# Substitutions in an antibody Fv against a Methylococcales DUF3301 protein

The starting design was an antibody Fv modelled against a DUF3301 domain-containing protein from Methylococcales. It sat across the end of a target helix, with VL on the helix and VH reaching over the neighbouring loops.

Target sequence, possibly a single domain: MFNNIVSISLLLLFYWYWQAAQTAKMLALHATKSRCMALELLMLDEYVALSGMGLKRNAAGKWQVCRCYTFEFASIGDERYNGVCTVLGDRVLSITMQPYRIE

Starting design: VH: QVQLVQSGAEVKKPGASVKLSCKASGYTFTSFGMNWVRQAPGQGLEWIGRILPRYGAASYAQKFQGRATLTADESTSTAYMELSSLRSEDTAVYFCARLKGRRAPGGLYYWGQGTLVTVSS VL: DIQMTQSPSSLSASVGDRVTITCRASQSIDYNLNWYQQKPGKAPKLLIYAADKLESGVPSRFSGSGSGTDFTLTISSLQPEDFATYYCQQSYADPLTFGQGTKVEIK

In silico complex, binder last:
């Protein structure tokens, strides 16, 4: 009885963690693609990879899970450049990009 | 001496399609995206989308997704915008526009003369 | 999508007046804001890019300020040729979006 309650509770926590991770990845992908397109850059493979996790305070002072995603993009040649999209909770906090050639 | 020269005015009936052109000169066509912006009479500016001629990749505003098709022909340095299932509210002047430079994101500096599309029954 | 809310929708002013137009983004766009001037029957003309950078050939009476979500276009001393409609536009992320426009009219 007690062990079943603990097991169900752990499964629910895992499900909620997994849902939050999928939501963050989708947000990062969408935001990164939209940002790249606005800069006239091509997002390569249309893919983001989780590269880090942590906790960070939002603007209101609440602790939230911070996830960092890496992506690749092209400018005008066949060179690949890297960028990082940071998601805090359910919001995109920042997108930073490696300096890239435009000539 | 960057120039964007657009096709002539069009009159269409509801349900038809229109394909507008924007011929670019004075620069390397594949180095910049071509944006399409429209303005209904007495209304504000509305971004339709952008084509990147180098990749053939296009981005669209949600309102036009599925109705607008942006293409580019590198050999003629011409961008095209096709809008299907026309309605009376699609009556507008359609502009093509390009960024001034490529270093930092800036505003649309080069504009075509605009093409009036009138949709009436 | 990033919504741009521009105010006022219209204003009346006299030659020599200081005019201020504001633009608010629904999320941070850093400095990725452009200002355009449009006269009837003409294509828009870029005035300000990157929030505060004056485009070449634009008179110095025009200035831009702001970052993040709140932006301002200022005309320090309005001239007869400045009666037009002004638009802000974000270039941070697709889809690119414009403010509703501000018509500046002679009083």
């Amino acid at each position: 009885m007690f062990n079943n309650i603990v097991s169900i509770s752990l499964l629910l926590l895992f499900y909620w963690y997994w849902q939050a991770a999928q939501t963050a990845k989708m947000l990062a992908l969408h935001a990164t693609k939209s940002r790249c397109m606005a800069l006239e850059l091509l997002m390569l493979d249309e893919y983001v990879a989780l590269s880090g996790m942590g906790l960070k305070r939002n603007a209101a002072g609440k602790w939230q899970v911070c996830r960092c995603y890496t992506f690749e993009f092209a400018s005008i040649g066949d060179e690949r450049y890297n960028g990082v999209c940071t998601v805090l909770g359910d919001r995109v906090l920042s997108i930073t990009m490696q300096p890239y050639r435009i000539e | 001496q960057v120039q964007l020269v657009q096709s002539g005015a069009e009159v269409k009936k509801p349900g038809a399609s229109v394909k507008l052109s924007c011929k670019a000169s004075g620069y390397t066509f594949t180095s910049f995206g071509m944006n399409w912006v429209r303005q209904a009479p007495g209304q504000g500016l509305e971004w339709i989308g952008r084509i990147l001629p180098r990749y053939g990749a296009a981005s669209y505003a949600q309102k036009f997704q599925g109705r607008a098709t942006l293409t580019a022909d590198e050999s003629t340095s011409t961008a095209y915008m096709e809008l299907s299932s026309l309605r009376s509210e699609d009556t507008a002047v359609y502009f093509c526009a390009r960024l001034k430079g490529r270093r930092a994101p800036g505003g649309l500096y080069y504009w075509g003369q605009g093409t009036l599309v009138t949709v009436s029954s | 999508d990033i919504q741009m809310t521009q105010s006022p929708s219209s204003l009346s002013a006299s030659v020599g007046d200081r005019v201020t137009i504001t633009c608010r983004a629904s999320q941070s766009i850093d400095y990725n804001l452009n200002w355009y001037q449009q006269k009837p029957g003409k294509a828009p003309k870029l005035l300000i890019y990157a929030a505060d950078k004056l485009e070449s050939g634009v008179p110095s009476r025009f200035s831009g300020s702001g970052s993040g979500t709140d932006f301002t276009l200022t005309i320090s001393s309005l001239q007869p040729e400045d009666f037009a409609t002004y638009y802000c536009q974000q270039s941070y992320a697709d889809p690119l979006t414009f403010g509703q426009g501000t018509k500046v009219e002679i009083k």

Every structure and outcome here was computed, and none was confirmed by experiment. Numbering is sequential along each chain. Binder residues carry a VH or VL label, and unlabelled residues are the target's.

In CDR-L3, VL Y92, VL A93 and VL D94 lay along helix residues S34, R35, M37 and A38. Just past the helix, E40 hydrogen-bonded to the VH G33 backbone, flanked by VH L52 and VH L99. CDR-H2 also covered M37, L42, S75 and I76, while VH R102 and VH R103 in CDR-H3 rested on I102.

## VH F32L/R54S/S59Y

Engineered into the starting design, VH F32L/R54S/S59Y was predicted to loosen binding greatly. VH F32 had grazed E40, VH R54 had held I76 by packing and a bond to its backbone, and VH S59 had touched M37. The variant could not be placed reliably, so lost I76 contact and crowding at M37 were only possible explanations.

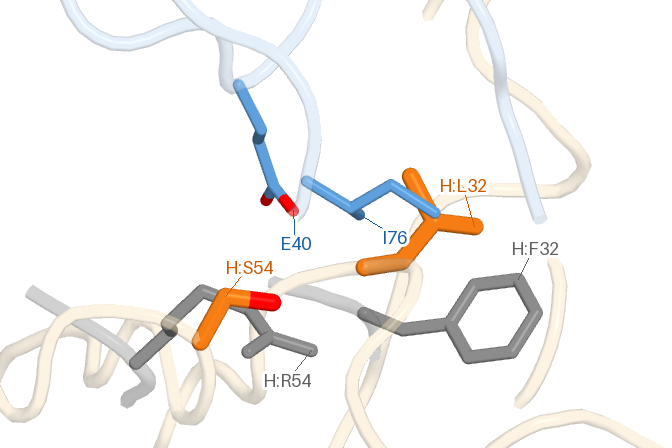
VH R54S and VH F32L beside E40 and I76, with old side chains gray, new ones orange and target residues blue. Dashes in these pictures mark polar contacts in a single prediction; the text counts only contacts that most of the models share.

## VH R54Y and VL Y92E/A93L

Think of VH R54Y with VL Y92E/A93L as a predicted upgrade to binding, and it became the running best. VH Y54 lay against I76 and G77, moving the hydrogen bond to the G77 backbone. VL E92 added a salt bridge to R35, and the longer VL L93 reached R35 as well as S34. The unchanged VH R50 gained packing on M37 and A38 and a salt bridge to E40. Both charge pairing and broader packing may have helped.

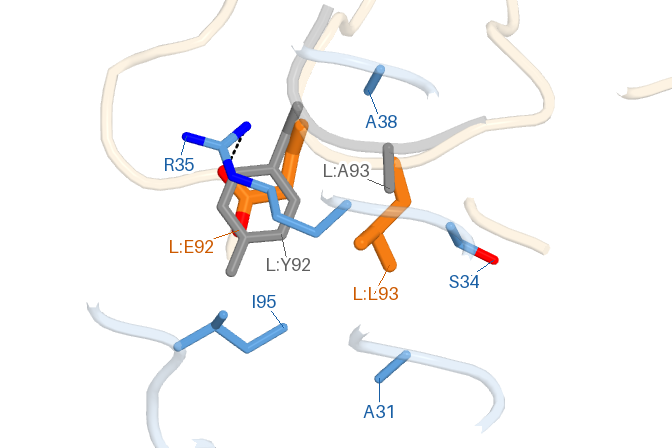
VL A93L and VL Y92E near S34, R35 and A38.

## VH T30P/Y54R/A57Y

The computed effect of VH T30P/Y54R/A57Y on binding was negative. VH Y57 covered M37 and L42, which alanine had only brushed, but VH R50 stopped packing against M37 and A38. VH R54 returned to the I76 backbone and gave up G77, while VH P30 lost a faint I76 contact. The losses apparently outweighed the added aromatic surface.

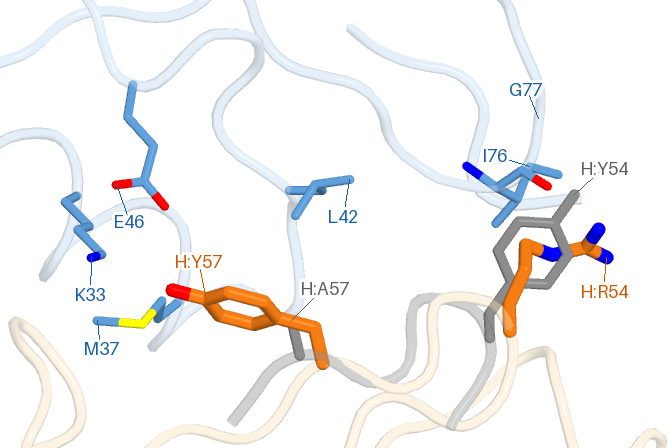
VH A57Y and VH Y54R with M37, L42, I76 and G77.

## VH F32L/Y55F/A58T

Judged against the running best, VH F32L/Y55F/A58T conferred improved predicted binding and was carried forward. VH Y55 had touched L42 and bonded to the S75 backbone. Without the hydroxyl, VH F55 lost that bond but nestled against L41, L42, A74 and S75, suggesting that this largely nonpolar patch suited a plain ring. VH A57 also gained M37, and VH R102 gained I76. VH L32 and VH T58 stayed peripheral, though their contributions could not be separated out.

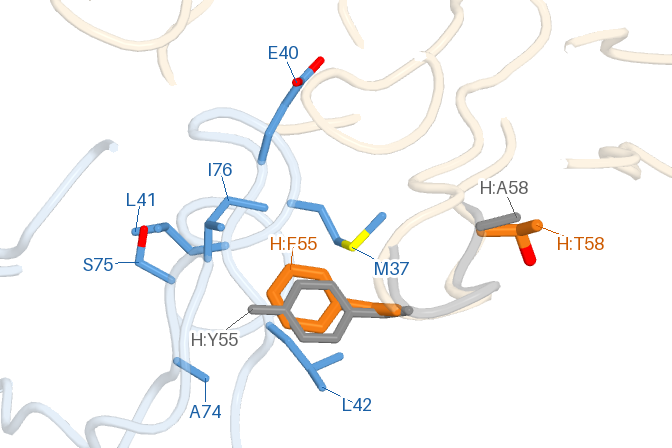
VH Y55F and VH A58T with M37, L41, L42, A74 and S75.

## VH R50I/L99Y/R102V and VL D94E

The modelled effect of these substitutions on binding was severely detrimental. VH I50 touched E40 but could not reproduce arginine's salt bridge or its bond to the M37 backbone. VH V102 kept only I102, losing I76 and hydrogen bonds to E40 and S75. VH Y99 added a bond to the A38 backbone, while VL E94 traded packing on A38 for S34. Shortening both arginines plausibly removed too much reach.

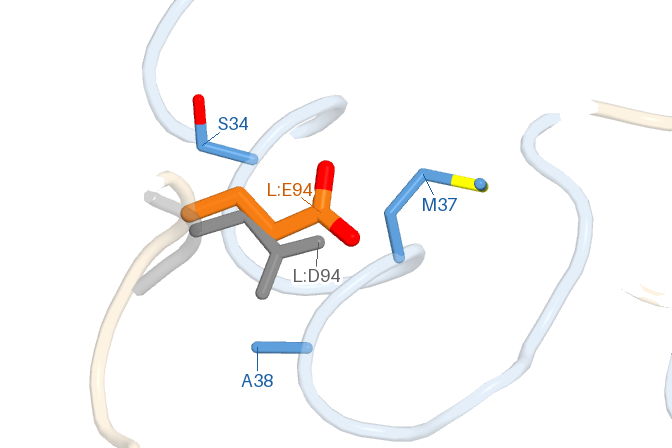
VL D94E beside S34, M37 and A38.

## VH G33R/L52Y and VL L93T

Built into the running best, VH G33R/L52Y with VL L93T sharply loosened predicted binding, and no dependable pose emerged. VH G33 and VH L52 had sat against E40, where larger side chains may not have fitted. Threonine also offered less nonpolar surface than VL L93 had laid on S34 and R35.

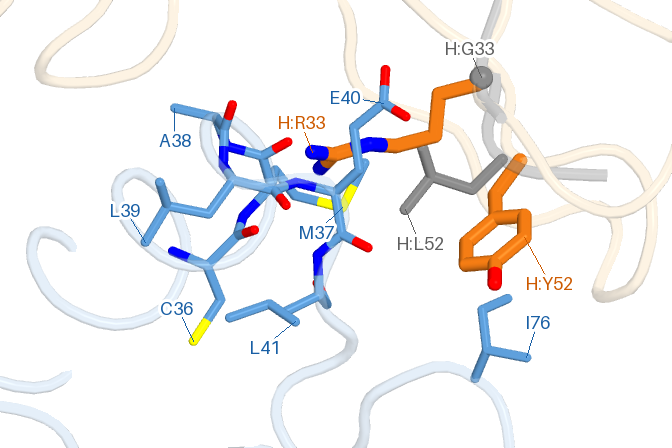
VH L52Y and VH G33R laid onto the earlier design's pose, around M37, L39 and E40.

## VH S31K/F55T and VL E92A

This combination amounted to a major downgrade in predicted binding. VH T55 had no lasting hold on the patch that phenylalanine had covered, probably being too small and polar. VL A92 kept its backbone bond to R35 but lost the packing and salt bridge. VH K31 lost serine's marginal contact with I76.

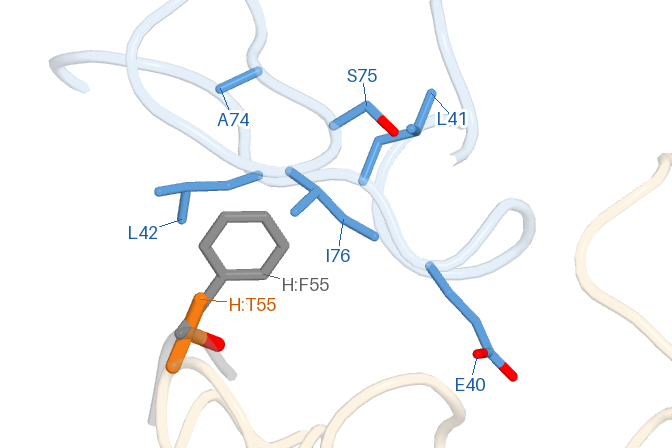
VH F55T with L41, L42, A74 and S75.

## VH F55Y/T58A and VL N32D/L93P

The expected effect of these substitutions on binding was strongly negative. The pose was too uncertain to read new contacts. VH F55Y returned a hydroxyl to the L41/L42 patch, and VL P93 may have distorted the loop that met S34 and R35. VH T58 and VL N32 had only skimmed the target.

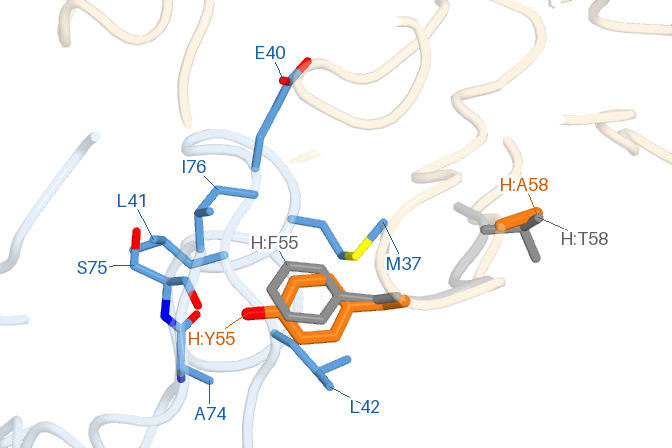
VH F55Y and VH T58A overlaid on the earlier design's pose, with M37, L41, L42 and S75.

## VH T30R/R50L/S59G and VL N32H

Judged against the running best, this variant showed greatly diminished binding in the prediction. VH L50 kept packing on M37 but lost the bond to its backbone, along with A38 and E40. VH G59 hardly reached M37, and VH A57 lost its packing there. VL H32 gained a bond to R35, while VH R30 found no stable partner. Thinner coverage of M37 was a plausible cause.

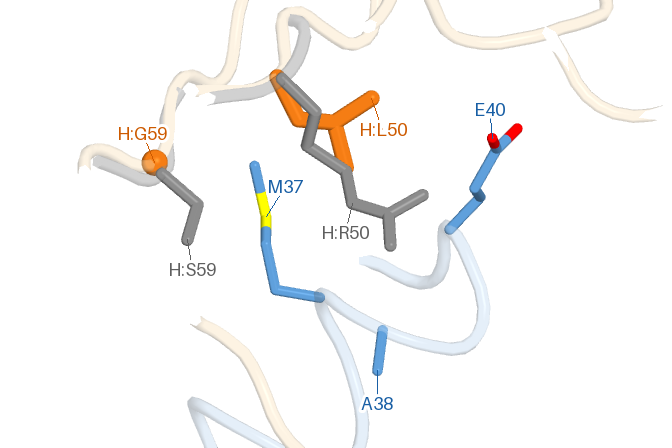
VH R50L and VH S59G near M37, A38 and E40.

## VH Y54I/R102E/R103S and VL L93F

The predicted effect of this set on binding was highly detrimental, leaving no trustworthy pose. It removed VH Y54 from I76 and G77, took both CDR-H3 arginines off I102, and enlarged VL L93 beside the helix. Since VH R102 had bonded to the E40 backbone, a glutamate there may also have been repelled by that acidic residue.

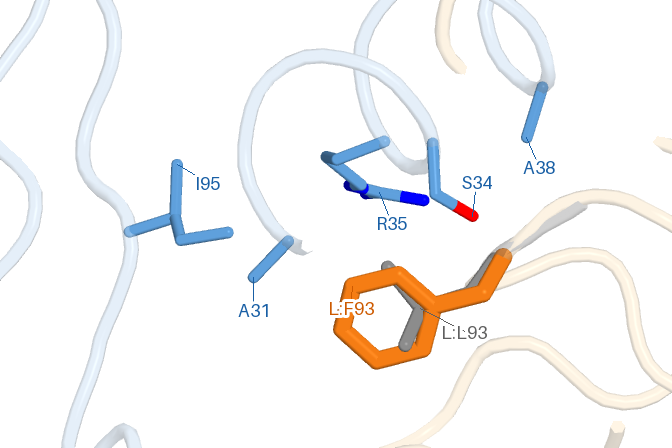
VL L93F with A31, S34, R35 and I95.

## VH S31R/Y54P/F55Y

Engineered into the running best, VH S31R/Y54P/F55Y loosened modelled binding. VH P54 let go of I76 and G77, and VH R31 stayed marginal at I76. VH Y55 recovered its bond to the S75 backbone but packed only against L42. That bond seemed a poor trade for phenylalanine's wider contact, although the proline confounded the comparison.

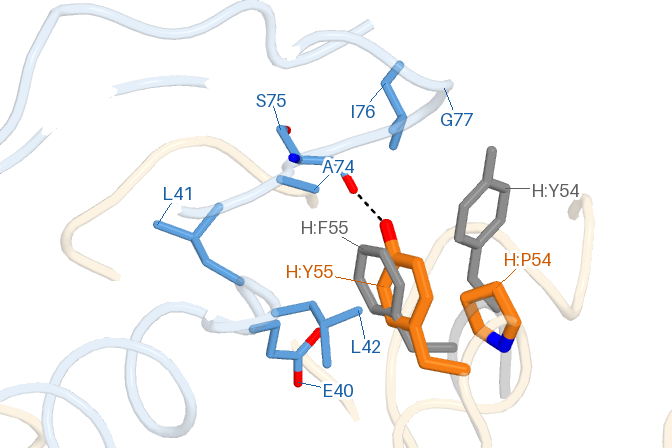
VH F55Y and VH Y54P with L42, S75, I76 and G77.

## VH R103S and VL S91G/D94L

Think of VH R103S with VL S91G/D94L as a steep downgrade to computed binding. VL D94 had bonded to S34 through its backbone and leaned on M37 and A38, VL S91 had lightly touched the helix, and VH R103 had covered I102. Glycine may have made CDR-L3 too flexible, but without a reliable pose the cause stayed open.

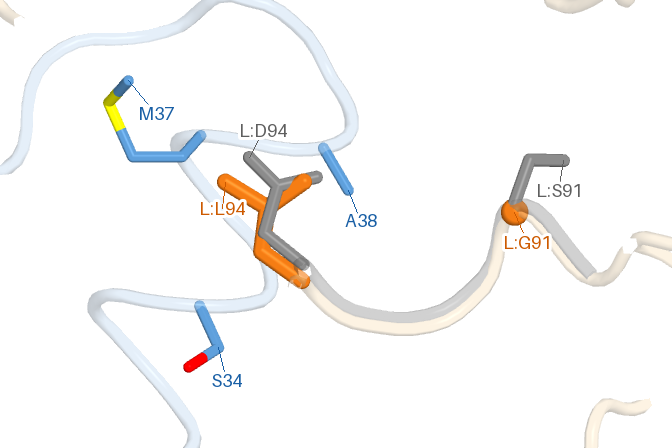
VL D94L and VL S91G placed on the earlier design's pose, beside S34, M37 and A38.

## VH S31N/R50H/A104P and VL E92Y

The predicted effect of these substitutions on binding was positive, making this the running best. VH P104 packed against L39, where alanine had made no lasting contact, and VH R102 exchanged its bond to the E40 backbone for one to the I102 backbone. VH N31 remained peripheral.

VH H50 kept only its M37 packing, and VL Y92 held R35 without a charge pair, so the salt bridges at both positions were dispensable in this combination. Proline may have compensated by covering a hydrophobic residue and stiffening CDR-H3, but it was never tested alone.

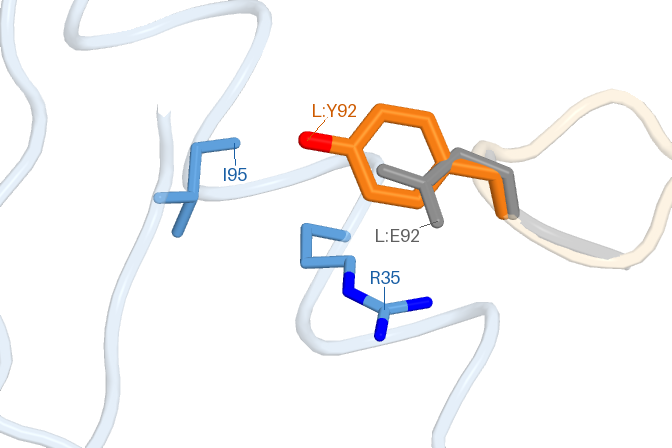
VL E92Y beside R35 and I95.

## VH G33N/L52I/Y54L/F55S

Compared with the running best, VH G33N/L52I/Y54L/F55S conferred far weaker predicted binding and could not be positioned with confidence. It altered residues cradling E40 and stripped CDR-H2 of the rings that had covered I76 and the L41/L42 patch. Any of these changes could have contributed.

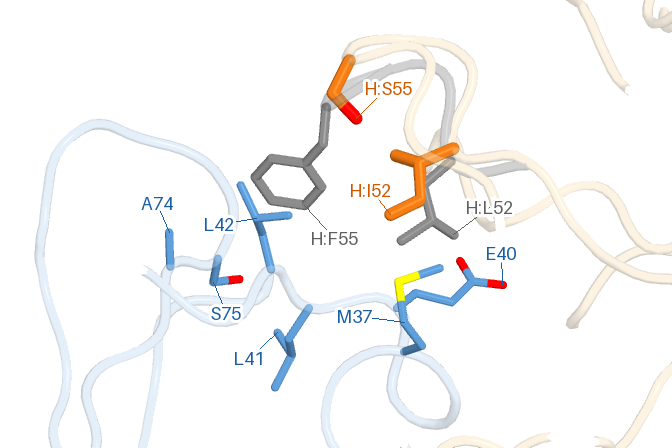
VH F55S and VH L52I laid onto the earlier design's pose, with M37, E40, L41 and L42.

## VH F55L/T58L/L99W and VL S91A

The computed effect of this set on binding was very detrimental. VH L55 kept L41 and L42 but lost A74 and S75. VH W99 reached L39 as well as E40, yet the pose shifted, costing VH Y54 its G77 bond and VH R102 its I76 packing and I102 bond. Tryptophan's bulk or the missing phenyl ring may have caused the shift. VH L58 and VL A91 stayed at the margins.

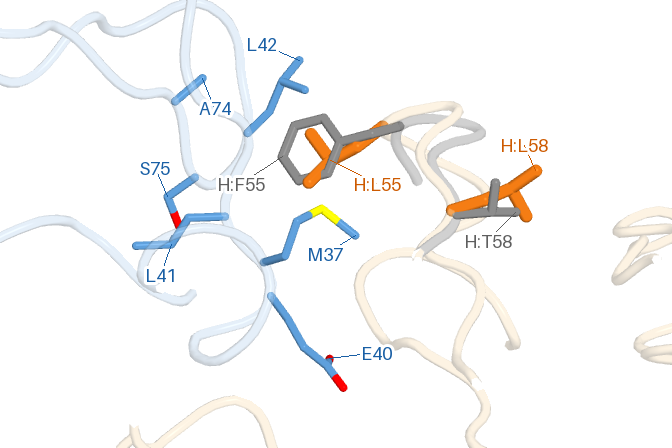
VH F55L and VH T58L with M37, L41, L42, A74 and S75.

## VH F55L and VL L93S/D94F

Introduced into the running best, VH F55L with VL L93S/D94F was expected to loosen binding greatly. VH L55 touched only L42, and VL S93 lost R35. VL F94 kept the backbone-to-backbone bond with S34 but lost its other contacts there. VH H50 moved from M37 to E40, VH L52 left M37, and VH Y54 left I76, suggesting a general slackening of the packing.

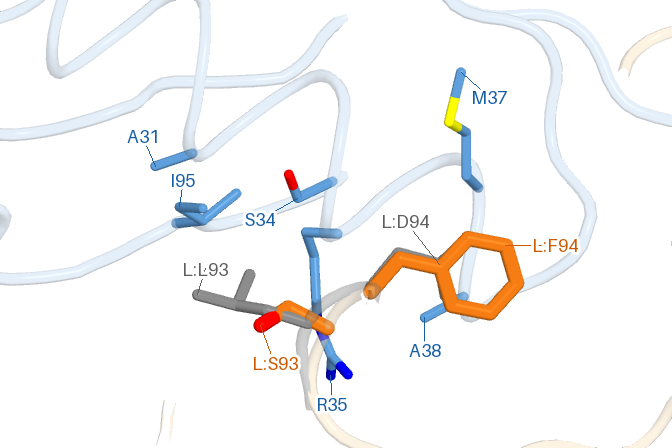
VL D94F and VL L93S along S34, R35, M37 and A38.

## VH G33K/R102W and VL L96I

These substitutions were a large downgrade to predicted binding, with no credible pose. Lysine may have crowded the VH G33 backbone away from E40, and tryptophan may have been too rigid to follow VH R102 along I76 and I102. VL L96 had only grazed A38.

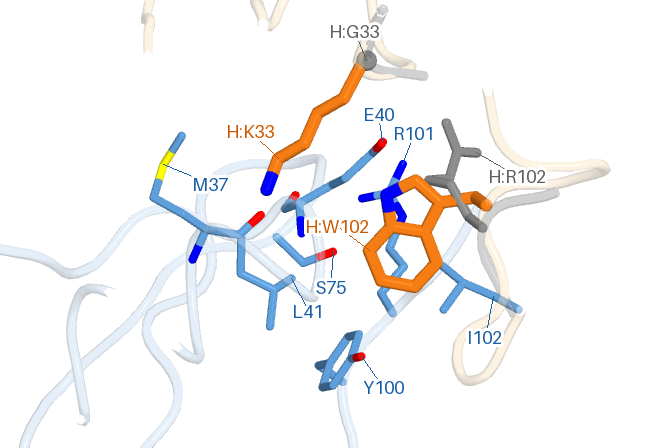
VH R102W and VH G33K overlaid on the earlier design's pose, near E40, S75, Y100 and I102.

## The resulting design and what the target wanted

The best design overall came from the VH S31N/R50H/A104P and VL E92Y variant. Relative to the start, it carried VH S31N/F32L/R50H/R54Y/Y55F/A58T/A104P and VL A93L. Its predicted binding was far better, and its interface was modelled with confidence.

Final design: VH: QVQLVQSGAEVKKPGASVKLSCKASGYTFTNLGMNWVRQAPGQGLEWIGHILPYFGATSYAQKFQGRATLTADESTSTAYMELSSLRSEDTAVYFCARLKGRRPPGGLYYWGQGTLVTVSS VL: DIQMTQSPSSLSASVGDRVTITCRASQSIDYNLNWYQQKPGKAPKLLIYAADKLESGVPSRFSGSGSGTDFTLTISSLQPEDFATYYCQQSYLDPLTFGQGTKVEIK

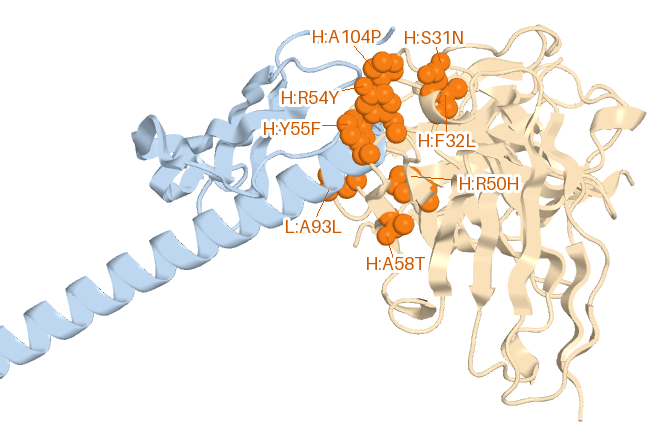
The whole final complex, with the target pale blue, the binder pale orange and side chains that differ from the start as orange spheres.

The predictions favored broad nonpolar packing held in register by backbone hydrogen bonds. Because substitutions always came in groups, each positional preference is an inference.

On the target loops, they favored phenylalanine at VH 55 for the L41/L42 patch, tyrosine at VH 54 for I76 and G77, arginines at VH 102 and VH 103 for I102, and proline at VH 104 for L39. E40 was best served by glycine at VH 33 with leucines at VH 52 and VH 99. On the helix, they favored histidine or arginine at VH 50, small residues at VH 57 and VH 59, tyrosine or glutamate at VL 92, leucine at VL 93 and aspartate at VL 94.

The changes to avoid, going by these predictions, were adding a side chain at VH 33, losing the ring at VH 55, putting an aliphatic residue at VH 50, placing aromatics at VH 52 or VH 99, and replacing VL L93, VL D94 or the arginines on I102.